The target is a bacterial Fe-S metabolism associated domain-containing protein.

Target sequence: MTLAEKQQRLVDDFLIIPDPQERLAAVVAHATRAPAFDPAGRIDANHVPGCVSTVWLVVERDPATRRLRVRADAESPLVKGLVALICELYDDTDPADATIFQPELLEKLHLAQNLSPTRRAGLLAVQKRIKEKAEKLTL

Starting antibody Fv, numbered sequentially along each chain: VH: EVQLQQSGAELVRPGALVKLSCKASGFASFAHIIHWVKQRPEQGLEWIGRISPVLEITIYDPKFQGKASITADTSSNTAYLQLSSLTSEDTAVYYCARLEFRRRRLRTMYWGQGTSVTVSS VL: DIQMTQSPASLSVSVGETVTITCRASENIGGYLAWYQQKQGKSPQLLVYAASNLVDGVPSRFSGSGSGTQYSLKINSLQSEDFGNYYCQHYKSGTPYTFGGGTKLEIK

Here is the predicted structure of the unmutated complex.
Amino acid sequence: MTLAEKQQRLVDDFLIIPDPQERLAAVVAHATRAPAFDPAGRIDANHVPGCVSTVWLVVERDPATRRLRVRADAESPLVKGLVALICELYDDTDPADATIFQPELLEKLHLAQNLSPTRRAGLLAVQKRIKEKAEKLTL
Amino acid sequence: EVQLQQSGAELVRPGALVKLSCKASGFASFAHIIHWVKQRPEQGLEWIGRISPVLEITIYDPKFQGKASITADTSSNTAYLQLSSLTSEDTAVYYCARLEFRRRRLRTMYWGQGTSVTVSS
Amino acid sequence: DIQMTQSPASLSVSVGETVTITCRASENIGGYLAWYQQKQGKSPQLLVYAASNLVDGVPSRFSGSGSGTQYSLKINSLQSEDFGNYYCQHYKSGTPYTFGGGTKLEIK
């Protein structure tokens, strides 16, 4: 499945909820199904720069599949949920494809109006960081 | 074992205040929206409003503005419905409910068992 | 508020018959419509969401249809456990999630 197809599937999953606030709450609740974040990864090296609230991000190649393994954690339940959705988009994808993909999750889900400018900027920083890490793993 | 457990029946006087509870158990988190619904026998079902504990946002049907106050306590996984200035029109069964989504579909909706409120002079 | 006009208000039918309950919204609700069944003394139970999607465990003799302002719930080959009250509800964003007035389904 391409990144664009994976994104559209994630978008379609949540668009059954017409209210943007209820949709955002469902995204956060969905995060409880995300793979657990290893507490050992809560170190300064894994901090995402440009986020006001604390976000840890680990991006590596899965040793079995050689595709991206993307994990994140955050102190805020709202941020943790949104970051988990971004991680789900990129997880189990080709690093080369991830370096060129332009995600549109917040726009397609119409979630930006319920997020502060600071939170929107922080989520963009997470997306940028995933792309940077994927570029290094393509080599 | 997912359930919504509501507080017991209330017999109250006109003008009083009552606070009903809805405790969520068996859920991984208290992130989901909780809805409140009123039912009088002749009037059917009425949507009162909803609360998002994670967004800290509460929305009401305008008909219940000033009558109903919906709150939540995330430490106890409990939502509350407070009704003020009670009249005989507030005599009803009150339900809490939440949706369960799974992948591309709504799997089911969980309802509390209902709390009967009787307002009598 | 969006008004939901549900009809008929009551219906007396026999086991094995097919019934149709209708719900009309005062404005376009975009298919964001749910159907509920409530048996006496019990909490409501969701049958259909998004106009036509059956909730898991709901028998296939139930079906929902409609778009825009006109919606229907159809029960084929009615069973004894199907008697009770039925409600539609819209959940269009930006307005209260109002219910229809209900339909009482009784044994003839």
């Amino acid at each position: 499945m391409t990144l664009a197809e994976k994104q559209q599937r994630l978008v379609d999953d949540f668009l059954i909820i017409p209210d943007p606030q209820e949709r955002l709450a469902a995204v956060v609740a969905h995060a409880t199904r995300a793979p657990a974040f290893d507490p050992a990864g809560r170190i300064d090296a894994n901090h995402v720069p440009g986020c006001v609230s604390t976000v840890w991000l680990v991006v590596e190649r899965d040793p079995a599949t050689r595709r991206l393994r993307v994990r994140a954690d955050a102190e805020s339940p709202l941020v943790k949920g949104l970051v988990a959705l971004i991680c789900e988009l990129y997880d189990d994808t080709d690093p080369a494809d991830a370096t060129i993909f332009q995600p549109e999750l917040l726009e397609k889900l119409h979630l930006a109006q319920n997020l502060s400018p600071t939170r929107r900027a922080g989520l963009l920083a997470v997306q940028k960081r995933i792309k940077e890490k994927a570029e290094k793993l393509t080599l | 074992e997912v359930q919504l457990q509501q507080s017991g029946a209330e017999l109250v006087r006109p003008g009083a205040l009552v606070k009903l509870s809805c405790k969520a158990s068996g859920f991984a988190s208290f992130a989901h929206i909780i809805h409140w619904v009123k039912q009088r026998p002749e009037q059917g079902l009425e949507w009162i409003g909803r609360i998002s504990p994670v967004l800290e946002i509460t929305i009401y049907d305008p008909k219940f503005q000033g009558k109903a106050s919906i709150t939540a306590d995330t430490s106890s996984n409990t939502a509350y419905l407070q009704l003020s200035s009670l009249t005989s029109e507030d005599t009803a069964v009150y339900y809490c409910a939440r949706l369960e989504f799974r992948r591309r579909r709504l799997r089911t909706m969980y309802w509390g068992q209902g709390t009967s409120v009787t307002v009598s002079s | 508020d969006i008004q939901m006009t549900q009809s008929p208000a009551s219906l007396s039918v026999s086991v094995g018959e097919t019934v149709t309950i209708t719900c009309r919204a005062s404005e376009n609700i975009g298919g964001y419509l749910a159907w509920y069944q409530q048996k006496q003394g019990k909490s409501p139970q969701l049958l259909v969401y998004a106009a036509s999607n059956l909730v898991d465990g709901v028998p296939s003799r139930f079906s929902g249809s409609g778009s825009g302002t006109q919606y229907s719930l159809k029960i084929n080959s009615l069973q004894s456990e199907d008697f009770g009250n039925y409600y539609c509800q819209h959940y269009k964003s930006g307005t209260p999630y109002t219910f229809g007035g209900g339909t009482k389904l009784e044994i003839k």

All structures and binding effects described here were predicted by computation rather than measured.

## Mutant 1: heavy S52I/R102L

Neither heavy Ser52 in CDR-H2 nor heavy Arg102 in CDR-H3 had a steady hold on the target. Judged against the starting sequence, S52I/R102L conferred improved predicted binding.

Heavy Ile52 packed against target Gln21 and Glu22, while heavy Leu102 only grazed target Arg33. Isoleucine probably filled space that serine had left empty, although the two mutations were not separated. Both were carried into the parent sequence.

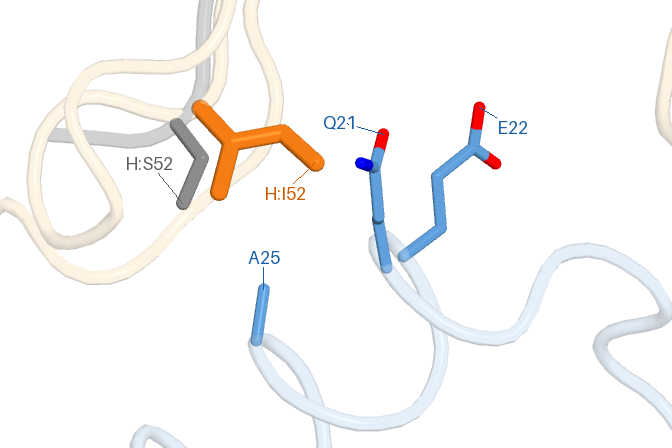
Heavy S52I, with the old side chain gray, the new one orange, and target Gln21, Glu22 and Ala25 blue. Throughout, dashed lines are the polar contacts of just the one model drawn; the text goes by what most predictions agree on, which may be fewer bonds.

## Mutant 2: heavy E100Q, light S93A

Heavy Glu100 in CDR-H3 had no consistent contact in the parent, whereas light Ser93 in CDR-L3 hydrogen-bonded to target Asp19. With these mutations, the antibody's predicted affinity fell.

Heavy Gln100 brushed target Ala25 and Ala26, and light Ala93 lay against target Pro18 and Asp19 without the hydrogen bond. The antibody also shifted, and heavy Arg103 replaced heavy Arg104 in a salt bridge to target Asp13. Either the missing bond or the shift could have been responsible.

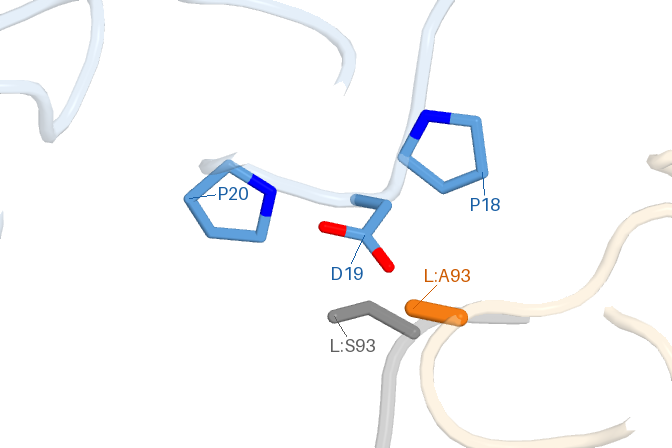
Light S93A beside target Pro18, Asp19 and Pro20.

## Mutant 3: heavy I52H

Heavy Ile52 rested on target Gln21 and Glu22. The computed effect of I52H on binding, judged against the parent sequence, was a large reduction.

The mutant could not be placed reliably on the target, leaving no contacts to interpret. A rigid, polar ring may have fitted poorly in a space that suited an aliphatic side chain.

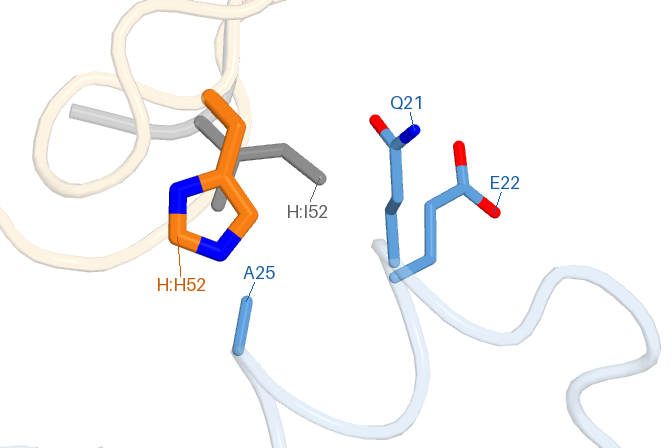
Heavy I52H near target Gln21, Glu22 and Ala25.

## Mutant 4: heavy R50W/F101L

Heavy Arg50 in CDR-H2 formed salt bridges with target Asp19 and Glu22, and heavy Phe101 in CDR-H3 lay against target Ile17 and Ala26. Introducing R50W/F101L sharply lowered predicted affinity.

Heavy Trp50 still touched target Glu22 but had no charge to pair with either carboxylate. Heavy Leu101 reached target Ala26 but not Ile17. The lost salt bridges were a plausible cause, though reduced hydrophobic packing may have contributed.

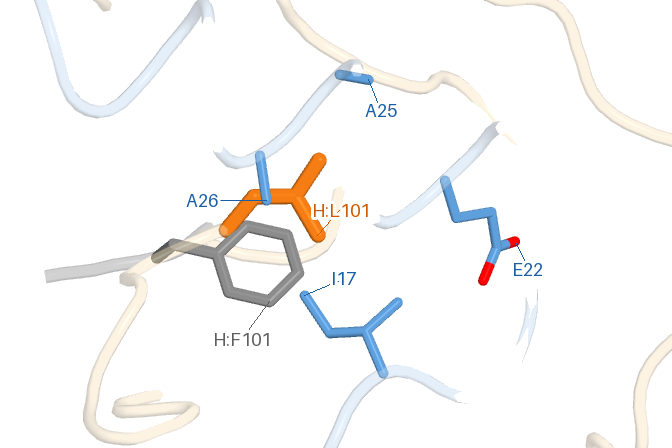
Heavy F101L among target Ile17, Glu22, Ala25 and Ala26.

## Mutant 5: heavy S29Y/I52Y

Heavy Ser29 in CDR-H1 skimmed target Thr32, and heavy Ile52 contacted target Gln21 and Glu22. Applied to the parent sequence, S29Y/I52Y yielded a binder predicted to be looser.

Heavy Tyr29 found no lasting partner. Heavy Tyr52 lay on target Leu24 and Ala25 instead, and heavy Leu55 lost target Gln21. The larger ring at heavy position 52 may have disturbed the loop's fit.

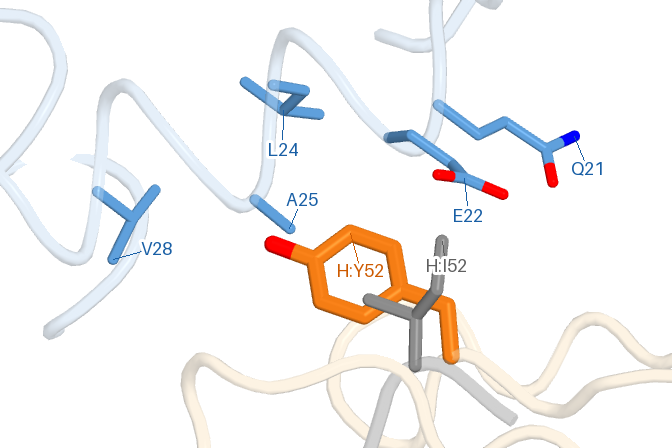
Heavy I52Y with target Gln21, Glu22, Leu24, Ala25 and Val28.

## Mutant 6: heavy F101W, light Y91M

Heavy Phe101 touched target Ile17 and Ala26, while light Tyr91 in CDR-L3 leaned on target Pro18. Judged against the parent sequence, the pair conferred essentially no change in predicted binding and was not kept.

Heavy Trp101 covered target Ile16 and Ile17, and heavy Arg103 gained a salt bridge to target Asp13, but light Met91 scarcely reached target Pro18. Gains and losses may have cancelled.

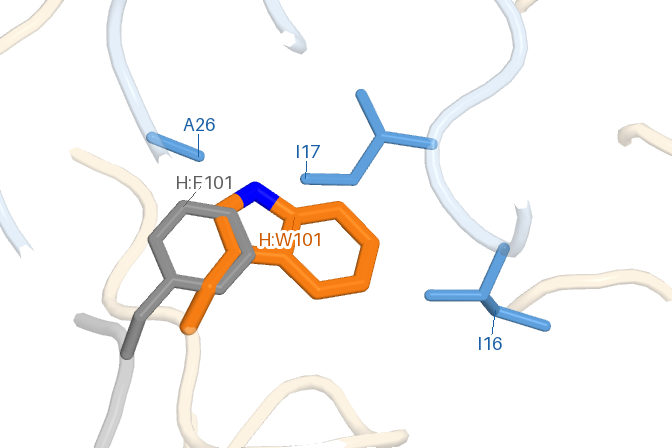
Heavy F101W beside target Ile16, Ile17 and Ala26.

## Mutant 7: heavy A28T

Heavy Ala28 in CDR-H1 made no stable contact in the parent. When the antibody was modified by A28T, its predicted affinity held about steady.

Heavy Thr28 made only glancing contact with target Thr32, apparently too little to matter. The parent sequence stayed unchanged.

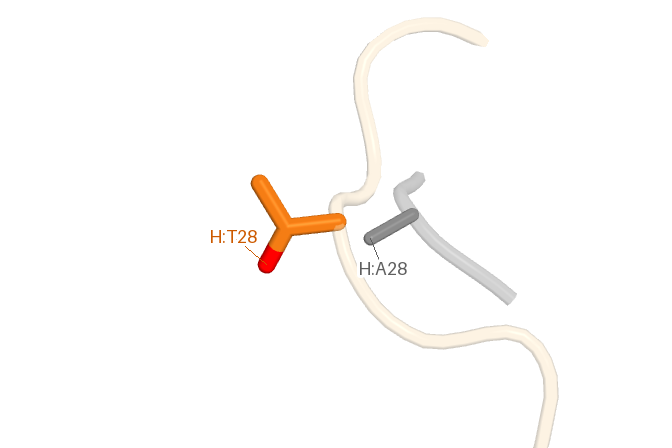
Heavy A28T, with no target residue close enough to draw.

## Mutant 8: heavy I52Y/L55H

Heavy Ile52 met target Gln21 and Glu22, and its CDR-H2 neighbour Leu55 nestled against target Gln21, Leu24 and Leu78. The modelled effect of I52Y/L55H on binding was a large reduction from the parent sequence.

No dependable bound arrangement emerged. Histidine may have been a poor partner for the target's leucines, compounding the bulk of heavy Tyr52, but there were no contacts to confirm this.

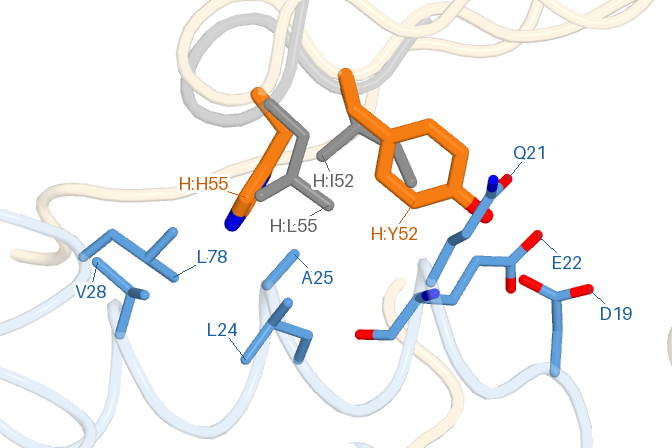
Heavy I52Y/L55H laid onto the parent's pose, near target Gln21, Glu22, Leu24 and Leu78.

## Mutant 9: light Y32T

Light Tyr32 in CDR-L1 hydrogen-bonded to the backbone of target Leu15 and packed against target Pro18. Introducing Y32T kept predicted affinity about the same.

Light Thr32 retained the proline contact without the hydrogen bond, suggesting that this bond added little. The mutation was not carried forward.

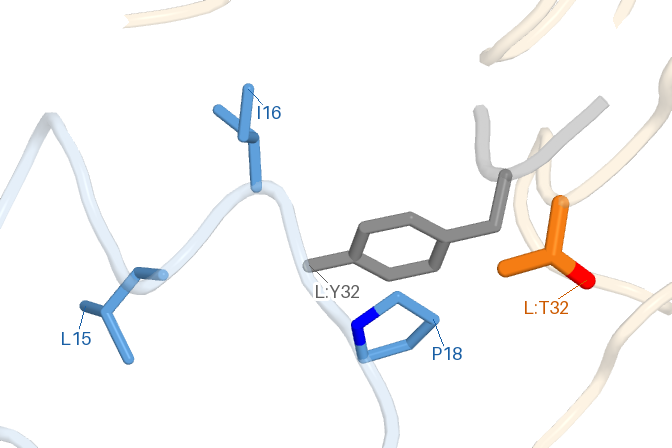
Light Y32T beside target Leu15, Ile16 and Pro18.

## Mutant 10: heavy A28T/H32Y

Neither heavy Ala28 nor heavy His32, both in CDR-H1, consistently touched the target in the parent. Applying A28T/H32Y yielded a binder predicted to be tighter, which became the parent sequence.

Neither new residue made steady contact, so direct interactions did not explain the gain. Elsewhere, heavy Arg105 formed a salt bridge with target Asp13. Because A28T alone had been neutral, H32Y or the combination probably mattered, perhaps by influencing the shape of CDR-H3.

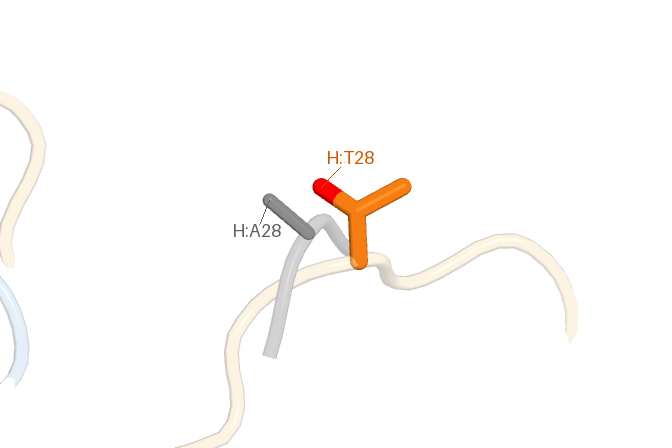
Heavy A28T, with no target residue within drawing range.

## Mutant 11: heavy R104S, light Y97V

Heavy Arg104 in CDR-H3 formed salt bridges with target Asp13 and Glu88 and lay along Leu10, Phe14 and His30 of the target. Light Tyr97 in CDR-L3 hydrogen-bonded to target Glu22. Judged against the new parent sequence, the mutations conferred diminished predicted binding.

Heavy Ser104 touched only target Asp13 and Phe14, and light Val97 lost hold of the target. Both mutations removed partners for acidic residues, so either could have caused the decline.

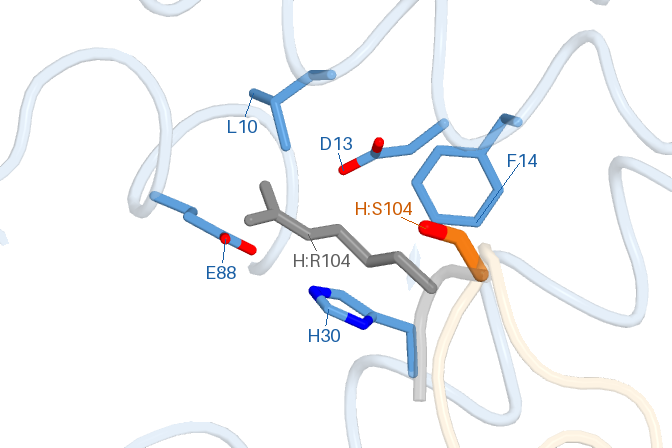
Heavy R104S among target Leu10, Asp13, Phe14, His30 and Glu88.

## Mutant 12: heavy I52S, light T95P

Heavy Ile52 sat against target Gln21 and Glu22, while light Thr95 in CDR-L3 had no regular contact. With these two mutations, predicted affinity fell steeply.

The restored heavy Ser52 hardly reached target Gln21, and heavy Arg50 lost its salt bridge to target Glu22. Isoleucine may therefore have supported its neighbour as well as filling space. Light Pro95 made no steady contact, but could have altered its loop's backbone.

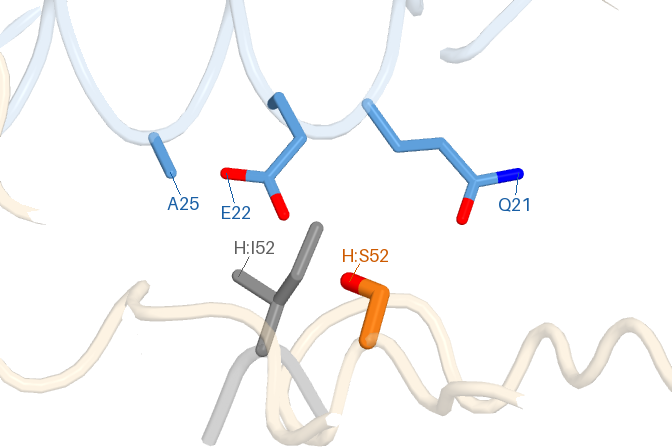
Heavy I52S near target Gln21, Glu22 and Ala25.

## Mutant 13: heavy A31G

Heavy Ala31 in CDR-H1 packed against target Val28 and Ala29. The predicted effect of A31G on binding, judged against the parent sequence, was an improvement, and the mutation was kept.

Heavy Gly31 lightly touched target Ala25, Ala26, Val28 and Ala29, and heavy Val54 gained packing against target Val28. Removing a methyl group probably let the loops settle more comfortably against this helix.

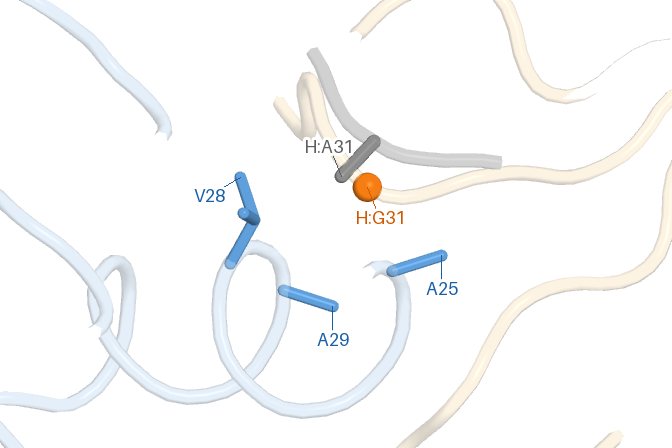
Heavy A31G facing target Ala25, Val28 and Ala29.

## Mutant 14: heavy I33V, light Y97R

Heavy Ile33 in CDR-H1 and light Tyr97 both touched target Glu22, the tyrosine adding a hydrogen bond. Introducing the two mutations left predicted affinity roughly unchanged, and neither was kept.

Heavy Val33 preserved its contact, and light Arg97 formed salt bridges with target Asp19 and Glu22. Heavy Arg50 already paired with both in the parent and now lost its packing against the glutamate, so the added charge may merely have offset what was lost.

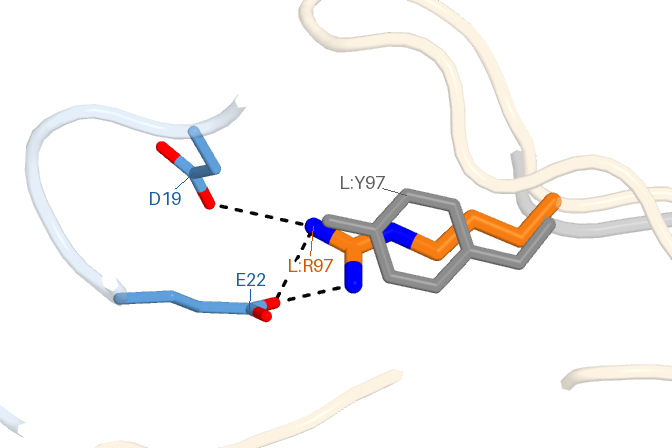
Light Y97R beside target Asp19 and Glu22.

## The resulting design

The best design was mutant 13, which carried heavy A28T/A31G/H32Y/S52I/R102L and an unchanged light chain. It was predicted to bind far better than the starting antibody, with a confidently modelled interface.

Final sequence: VH: EVQLQQSGAELVRPGALVKLSCKASGFTSFGYIIHWVKQRPEQGLEWIGRIIPVLEITIYDPKFQGKASITADTSSNTAYLQLSSLTSEDTAVYYCARLEFLRRRLRTMYWGQGTSVTVSS VL: DIQMTQSPASLSVSVGETVTITCRASENIGGYLAWYQQKQGKSPQLLVYAASNLVDGVPSRFSGSGSGTQYSLKINSLQSEDFGNYYCQHYKSGTPYTFGGGTKLEIK

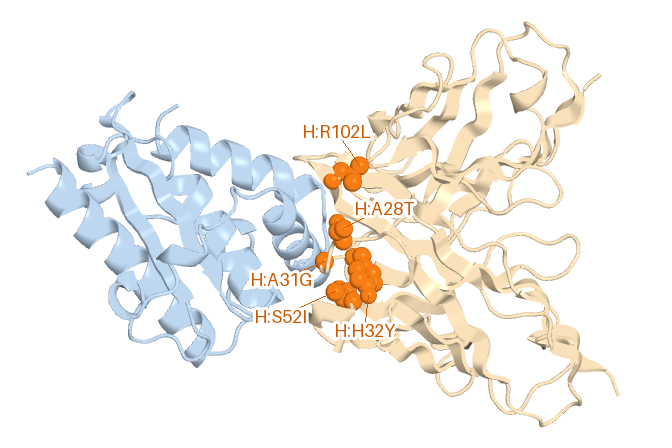
The final complex, with the target pale blue, the antibody pale orange, and side chains that differ from the start as orange spheres.

The predictions favored charged and polar partners for the target's acidic residues: heavy Arg50 for Asp19 and Glu22, light Ser93 and Tyr97 hydrogen-bonding to the same pair, and heavy Arg104 and Arg105 for Asp13. They also favored aliphatic packing, with heavy Ile52 on target Gln21 and Glu22 and heavy Leu55 on target Leu24 and Leu78. Glycine suited heavy position 31, and an aromatic ring at heavy position 101 preserved contact with target Ile17. Heavy Thr28 and Tyr32 together appeared to help indirectly, while light positions 32 and 91, beside target Pro18, tolerated the replacements tried.

The changes to avoid, by these predictions, were rings or serine at heavy position 52, histidine at heavy position 55, and removal of the carboxylates' partners. Of these, only heavy I52H was tested alone, so the rest remained inferences from paired mutations.